# Tuning a minibinder against a bacterial hemerythrin domain-containing protein

Target, a bacterial hemerythrin domain-containing protein: MTNAVELIRQDHQRVRGLFQRFEQAVTSAQRKEVAEQTVLALEVHAKLEENIFYPAVRDVGGMDLTMNEAEEEHHAAKLLALEVARTDPTNPYFEAKYHVLKEMVLHHMNEEESDILPRAEQLGEGRLAQIGAEMERRRPEYLDEARRMLRGDILAMIKGLIERTREAGGRR

Starting minibinder: MTEKEKEELSRGFQAFLAVELEDYLEFMKEKGSDDPEEAAYEWVSKQSSELDLTEEEMDVLVQAALEVLEANQ

Predicted starting complex, target first:
Amino acid sequence: MTNAVELIRQDHQRVRGLFQRFEQAVTSAQRKEVAEQTVLALEVHAKLEENIFYPAVRDVGGMDLTMNEAEEEHHAAKLLALEVARTDPTNPYFEAKYHVLKEMVLHHMNEEESDILPRAEQLGEGRLAQIGAEMERRRPEYLDEARRMLRGDILAMIKGLIERTREAGGRR
Amino acid sequence: MTEKEKEELSRGFQAFLAVELEDYLEFMKEKGSDDPEEAAYEWVSKQSSELDLTEEEMDVLVQAALEVLEANQ
């Protein structure tokens, strides 16, 4: 299996592919489907980094500000992802919300690839392989967790649609 | 509900069905052969219990579930 840095780069390419698929989608349903896959991929990726990769990278030394900024970028991305997951695909702001999420995530991934990942190589091949193996071992669990979160966010979206419909129609 | 409101709700629930698709299709394979509408109602009722749906809203969700079933056969 690949080392941790290679796994992070692979996940980034998968996310970039999802951004391209969103732009290629032609219907609201297709856009929402790709957006859901995006949110899942981001949640799993964030869990792998926060729980496994970032703690190990802090061992490189001199990385604290960089890692704190990365974690705050994750926090911001999670808030945007929550907005996307809870917005119905016919909402006039849906595509704008996705676009803002995409730009935030692209910025984060580009900075990570240019700074964090090259410096993480200092951990050495053996340590990176060990970290990568742990990331792969935990990935199924994090995917299950992310799916449960997304399910809850979509139910909240549906509840919001129902509440707005009842208010607009005066039906109680 | 207006037709636009029904469409919005239907699309929202189809997003939910996309996340739960494998579970939904398996359930319908086991229980839906004789009366798909009744089986879909049962599944949707279980998934939507926290939403306190009106009869009209429930009907929209059930029809969305049946549309997803047809699209995957």

All structures and binding outcomes here were computed, not measured.

## The middle of helix 1 and its neighbors

In round 1, the binder swaps Phe16Tyr/Leu51Glu brought a large predicted loss in complex formation. Phe16, in helix 1, had rested against target Arg151, Ile154 and Leu155, and Leu51, in helix 2, against target Lys159 and Ile162. The variant could not be placed reliably, perhaps because a hydroxyl and a charge had entered largely nonpolar sites. The starting design remained the running best.

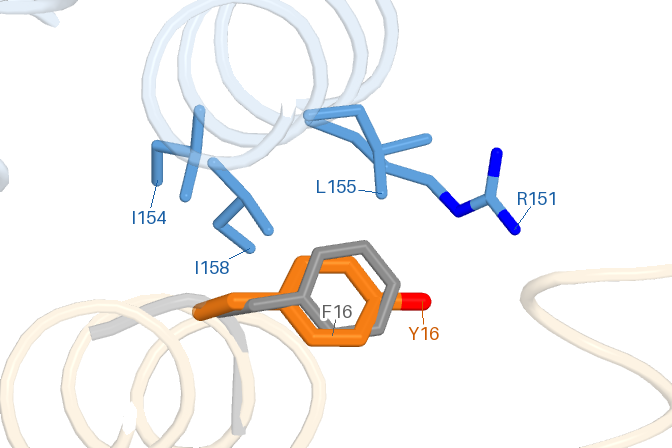
Phe16Tyr overlaid on the starting pose near target Arg151, Ile154 and Leu155, with the old side chain gray, the new one orange and target residues blue. Dashes in these pictures mark polar contacts in a single prediction; the discussion ignores those that don't recur across predictions.

The Glu8Asn/Gly12Ser/Phe16Gln variant of round 2 showed much poorer predicted binding and was discarded. Glu8 had only grazed target Thr90 and Leu161, and Gly12 the hydrophobic strip of target Ile154, Met157, Ile158 and Leu161. No trustworthy complex emerged. Trading the Phe16 ring for a polar amide was a plausible cause.

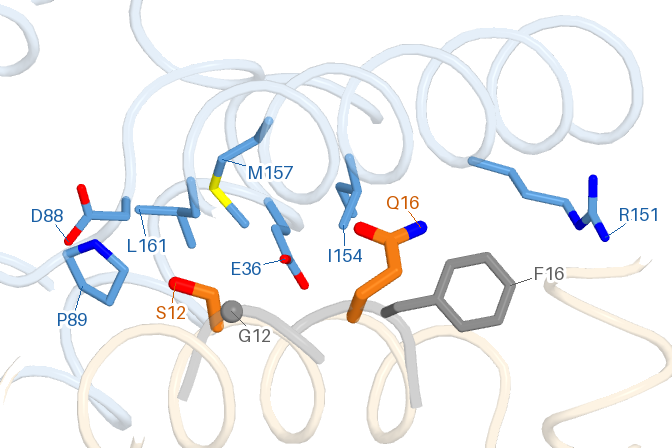
Phe16Gln/Gly12Ser overlaid on the starting pose near target Arg151, Ile154, Met157 and Leu161.

In round 3, the Arg11Glu/Gly12Leu/Phe16Glu variant's predicted affinity decreased sharply. Its placement was again uncertain, and it was dropped. Arg11 had merely brushed target Thr90, so suspicion fell on the other swaps: leucine may have crowded the space left by glycine, while glutamate put a charge beside hydrophobic target residues.

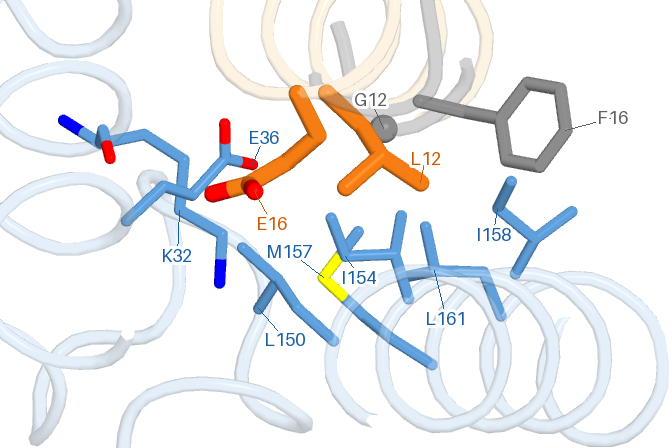
Phe16Glu/Gly12Leu overlaid on the starting pose near target Ile154, Met157, Ile158 and Leu161.

For Leu9Phe/Ala15Ser in round 4, the computed consequence was a heavy loss, leaving the running best unchanged. Leu9 had leaned on target Ile162, and Ala15 on target Lys32. With no dependable model of the variant, the effects of the bulkier ring and the added hydroxyl could not be separated.

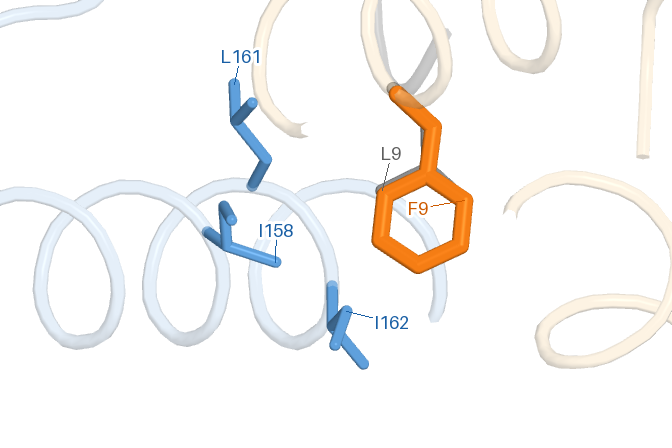
Leu9Phe beside target Ile158, Leu161 and Ile162.

## Helix 1 facing target Thr90 and Lys32

Round 5's Arg11Glu/Ala15Val variant showed essentially unchanged predicted binding and was not kept. Glu11 made no lasting target contact, while Val15 retained target Lys32 and also reached Ile154. Position 15 thus had room for a small branched side chain, and Arg11Glu was unlikely to explain round 3 by itself.

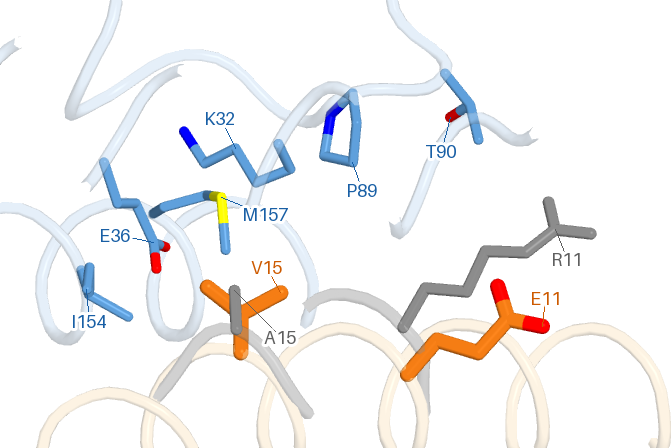
Ala15Val/Arg11Glu near target Lys32, Thr90 and Ile154.

With Arg11Asn/Leu21Gln in round 6, predicted affinity increased, and this variant became the running best. Asn11 lightly touched target Ala29 as well as Thr90. Neither side chain at position 21 engaged the target steadily, and binder Glu5 lost its salt bridge to target Arg171. The contacts did not explain the gain.

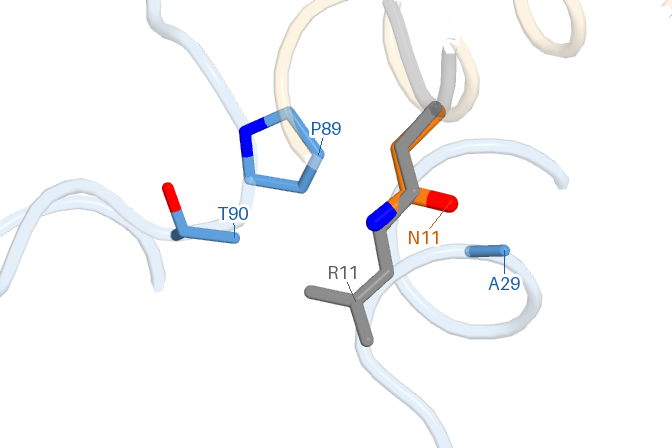
Arg11Asn near target Ala29, Pro89 and Thr90.

Round 7 tested Phe13Leu/Ala15Pro, and modelled complex formation suffered badly. Phe13 had only skimmed target Ile158, and Ala15 had sat against target Lys32. The variant had no convincing binding mode and was rejected. Proline lacks the backbone NH needed within a helix and may have distorted helix 1.

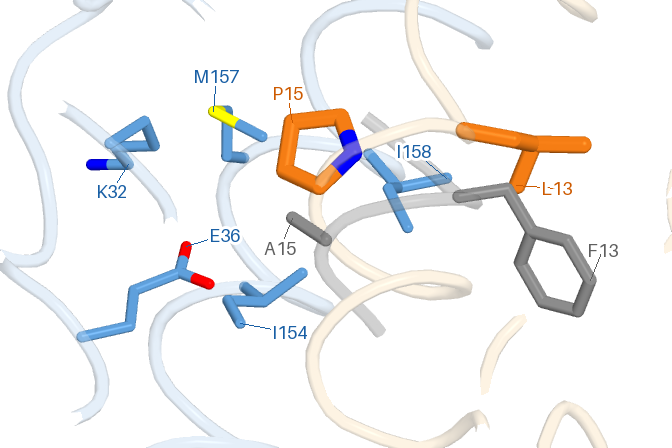
Ala15Pro/Phe13Leu near target Lys32, Ile154 and Ile158.

## Helices 1 and 3 along target Ile162 to Arg166

The Leu9Gly/Phe16Leu/Glu57Asp variant of round 8 showed far weaker predicted binding, could not be confidently positioned and was set aside. Every swap shrank a contacting side chain: Leu9 against target Ile162, Phe16 against target Arg151, Ile154 and Leu155, and Glu57, in helix 3, salt-bridged to target Arg166. Lost packing or lost reach could have been responsible.

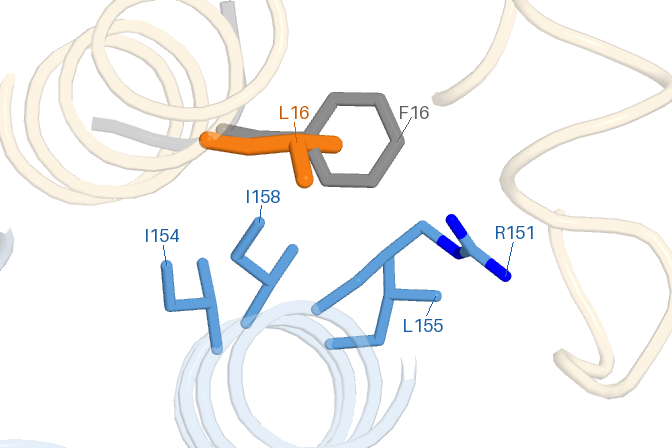
Phe16Leu beside target Arg151, Ile154, Leu155 and Ile158.

In round 9, the Glu5Asp/Glu57Phe variant's expected affinity fell steeply, and the running best stood. Glu5 had lain against target Thr165. No reliable complex was obtained, but phenylalanine could not have reproduced the ion pair between Glu57 and target Arg166, which suggested that this charge mattered.

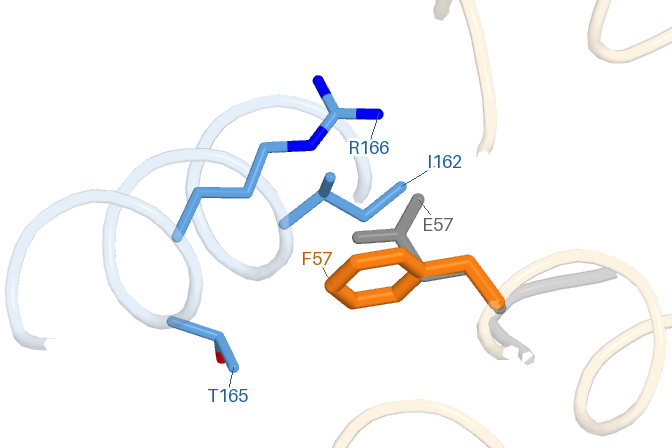
Glu57Phe near target Ile162, Thr165 and Arg166.

## Helix 1 between target Glu33 and Ile158

Gly12Ala/Gln14Val/Ala15Ser, in round 10, produced a large predicted gain and became the running best. Ala12 packed against target Ile158, which glycine had only grazed. Val14 met target Ala29 and Glu33, where glutamine had made no lasting contact, and Ser15 lay against target Glu36 and Ile154 instead of Lys32.

Binder Asn11 also gained target Pro89, binder Ala18 gained target Glu36, and binder Val19 exchanged target Ile154 for Arg147. The helix seemed to have reseated, perhaps aided by alanine's helix preference and the added nonpolar surface. No swap could be credited alone, and Ala15Ser had also been part of round 4's loss.

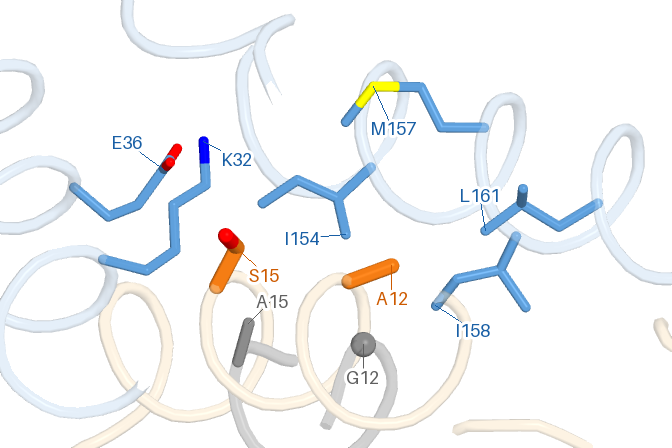
Ala15Ser/Gly12Ala near target Lys32, Glu36, Ile154 and Ile158.

Round 11's Glu8Gln/Val19Leu/Gln47Leu variant showed much poorer predicted binding and was discarded. Gln8 loosened the contact with target Leu161, and Leu47, in helix 2, could not make glutamine's hydrogen bond to target Arg151. Leu19 kept target Leu150 but traded Glu36 and Arg147 for Arg151 and Ile154. Despite new contacts, including a salt bridge from binder Glu50 to target Arg151, binder Asn11, Ala12 and Val14 lost their packing on target Pro89, Ile158 and Glu33, respectively.

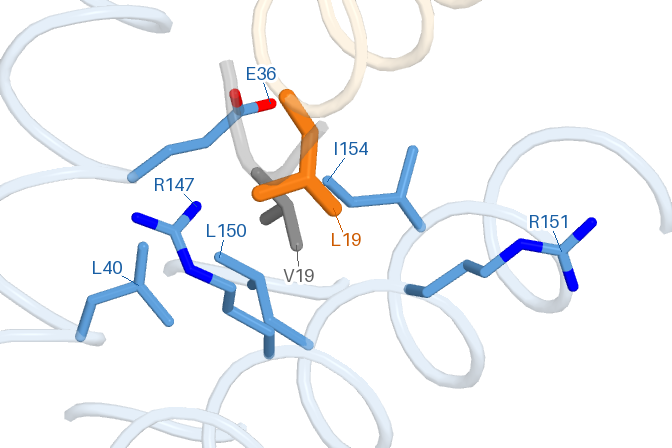
Val19Leu near target Glu36, Arg147, Leu150, Arg151 and Ile154.

In round 12, the Ser15His/Phe16Ile/Asn72His variant's computed affinity decreased greatly, so it was not kept. His15 left target Glu36 and hydrogen-bonded to the backbone of target Ala85 and Arg86. Ile16 retained phenylalanine's partners, while His72, in helix 3, lost a faint touch on target Glu33. Binder Asn11 slipped off target Pro89, and binder Val14 and Ala18 off target Glu33, suggesting that the helix had been displaced.

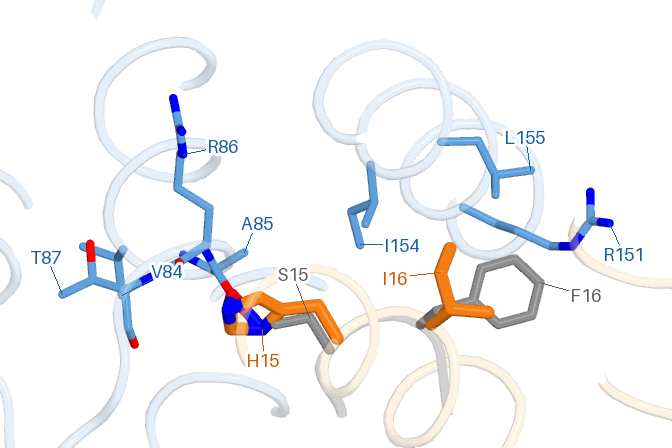
Ser15His/Phe16Ile near target Ala85, Arg86, Arg151 and Ile154.

For Glu5Pro/Phe13Trp/Ala18Ile in round 13, the prediction was a large loss, and the running best stayed. Pro5 still touched target Thr165, and Trp13 pressed more fully on target Ile158, but Ile18 kept target Glu33 while losing Glu36. Binder Asn11, Val14 and Ser15 parted from target Pro89, Glu33 and Glu36, respectively. The added bulk may have pried the helix away.

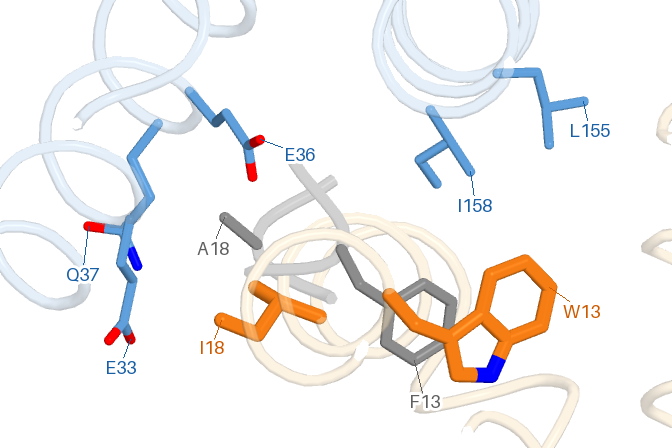
Ala18Ile/Phe13Trp near target Glu33, Glu36 and Ile158.

The Leu9Phe/Val19Leu variant of round 14 showed far poorer modelled binding and was rejected. Phe9 packed on target Ile162, which leucine now only brushed. Leu19 again shifted toward target Arg151 and Ile154, though with a backbone hydrogen bond to Arg147. Binder Asn11, Ala12 and Val14 lost the same contacts as in round 11, casting suspicion on the shared Val19Leu, although Leu9Phe had also accompanied a loss before.

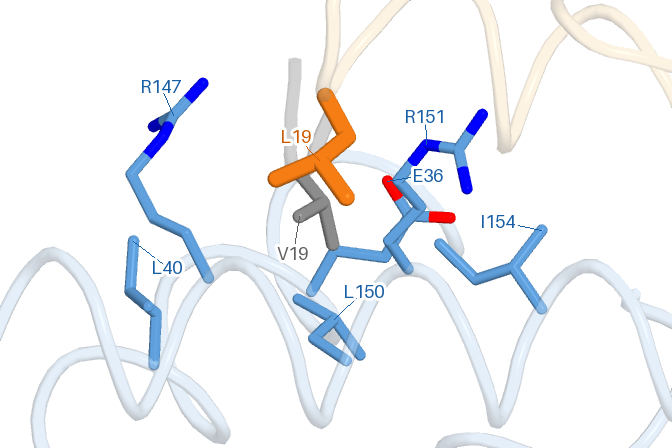
Val19Leu beside target Arg147, Leu150, Arg151 and Ile154.

In round 15, the Ala12Lys/Leu51His/Glu57Ser variant's predicted affinity dropped sharply, and no credible complex was found. Ala12 had fitted against target Ile158, Leu51 against target Lys159, and Glu57 against target Ile162 while pairing with Arg166. A long charged side chain on the hydrophobic strip and the missing acid were both plausible causes. The variant was dropped.

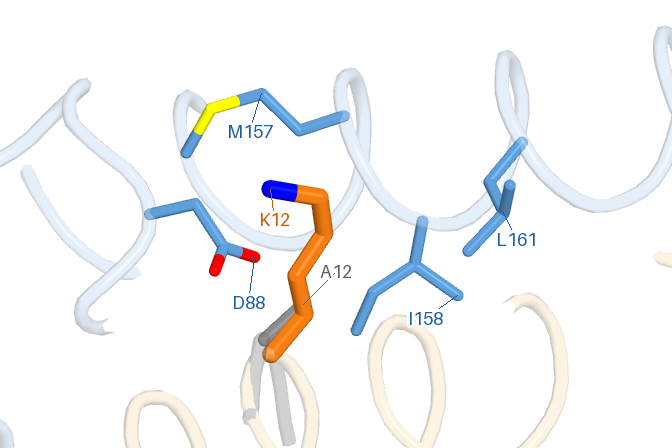
Ala12Lys near target Asp88, Met157, Ile158 and Leu161.

## The whole interface

The best design came from round 10 and carried Arg11Asn/Gly12Ala/Gln14Val/Ala15Ser/Leu21Gln. It had a confidently modelled interface and far better predicted binding than the start.

Final sequence: MTEKEKEELSNAFVSFLAVEQEDYLEFMKEKGSDDPEEAAYEWVSKQSSELDLTEEEMDVLVQAALEVLEANQ

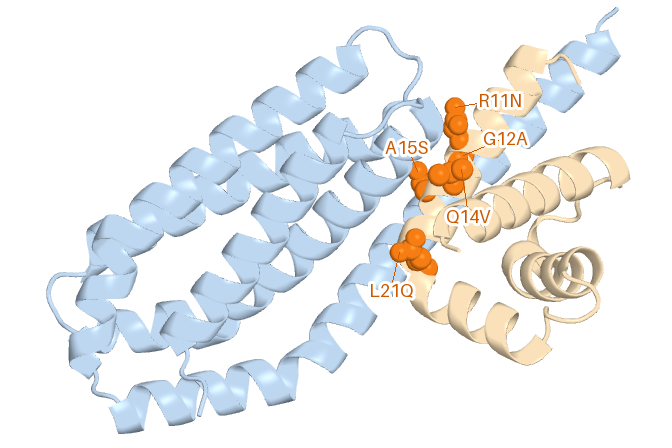
The final complex, with the target pale blue, the binder pale orange and side chains that differ from the start as orange spheres.

Because swaps always came in groups, preferences at single positions remained inferences. The predictions favored a closely seated helix 1, with Phe16 against target Arg151, Ile154 and Leu155 and compact residues around it. Binder Ala12 met target Ile158, Val14 met Ala29 and Glu33, Ser15 met Glu36 and Ile154, Ala18 met Glu33 and Glu36, and Val19 met Glu36, Arg147 and Leu150.

Beyond this core, the favored design placed Leu51 and Leu53 on target Lys159 and Ile162, and matched the target's arginines with acids or hydrogen-bond acceptors. Binder Glu20 and Asp23 paired with target Arg147, Gln47 with Arg151, and Glu57 and the Asp52 backbone with Arg166. Binder Gln21 also hydrogen-bonded to target Glu33 and Gln37.

The predictions disfavored variants that replaced Phe16, Leu51 or Glu57, put proline in helix 1, or brought bulky side chains into positions 12, 15, 18 or 19. They favored a snug fit along the whole helix over extra contact at any one residue.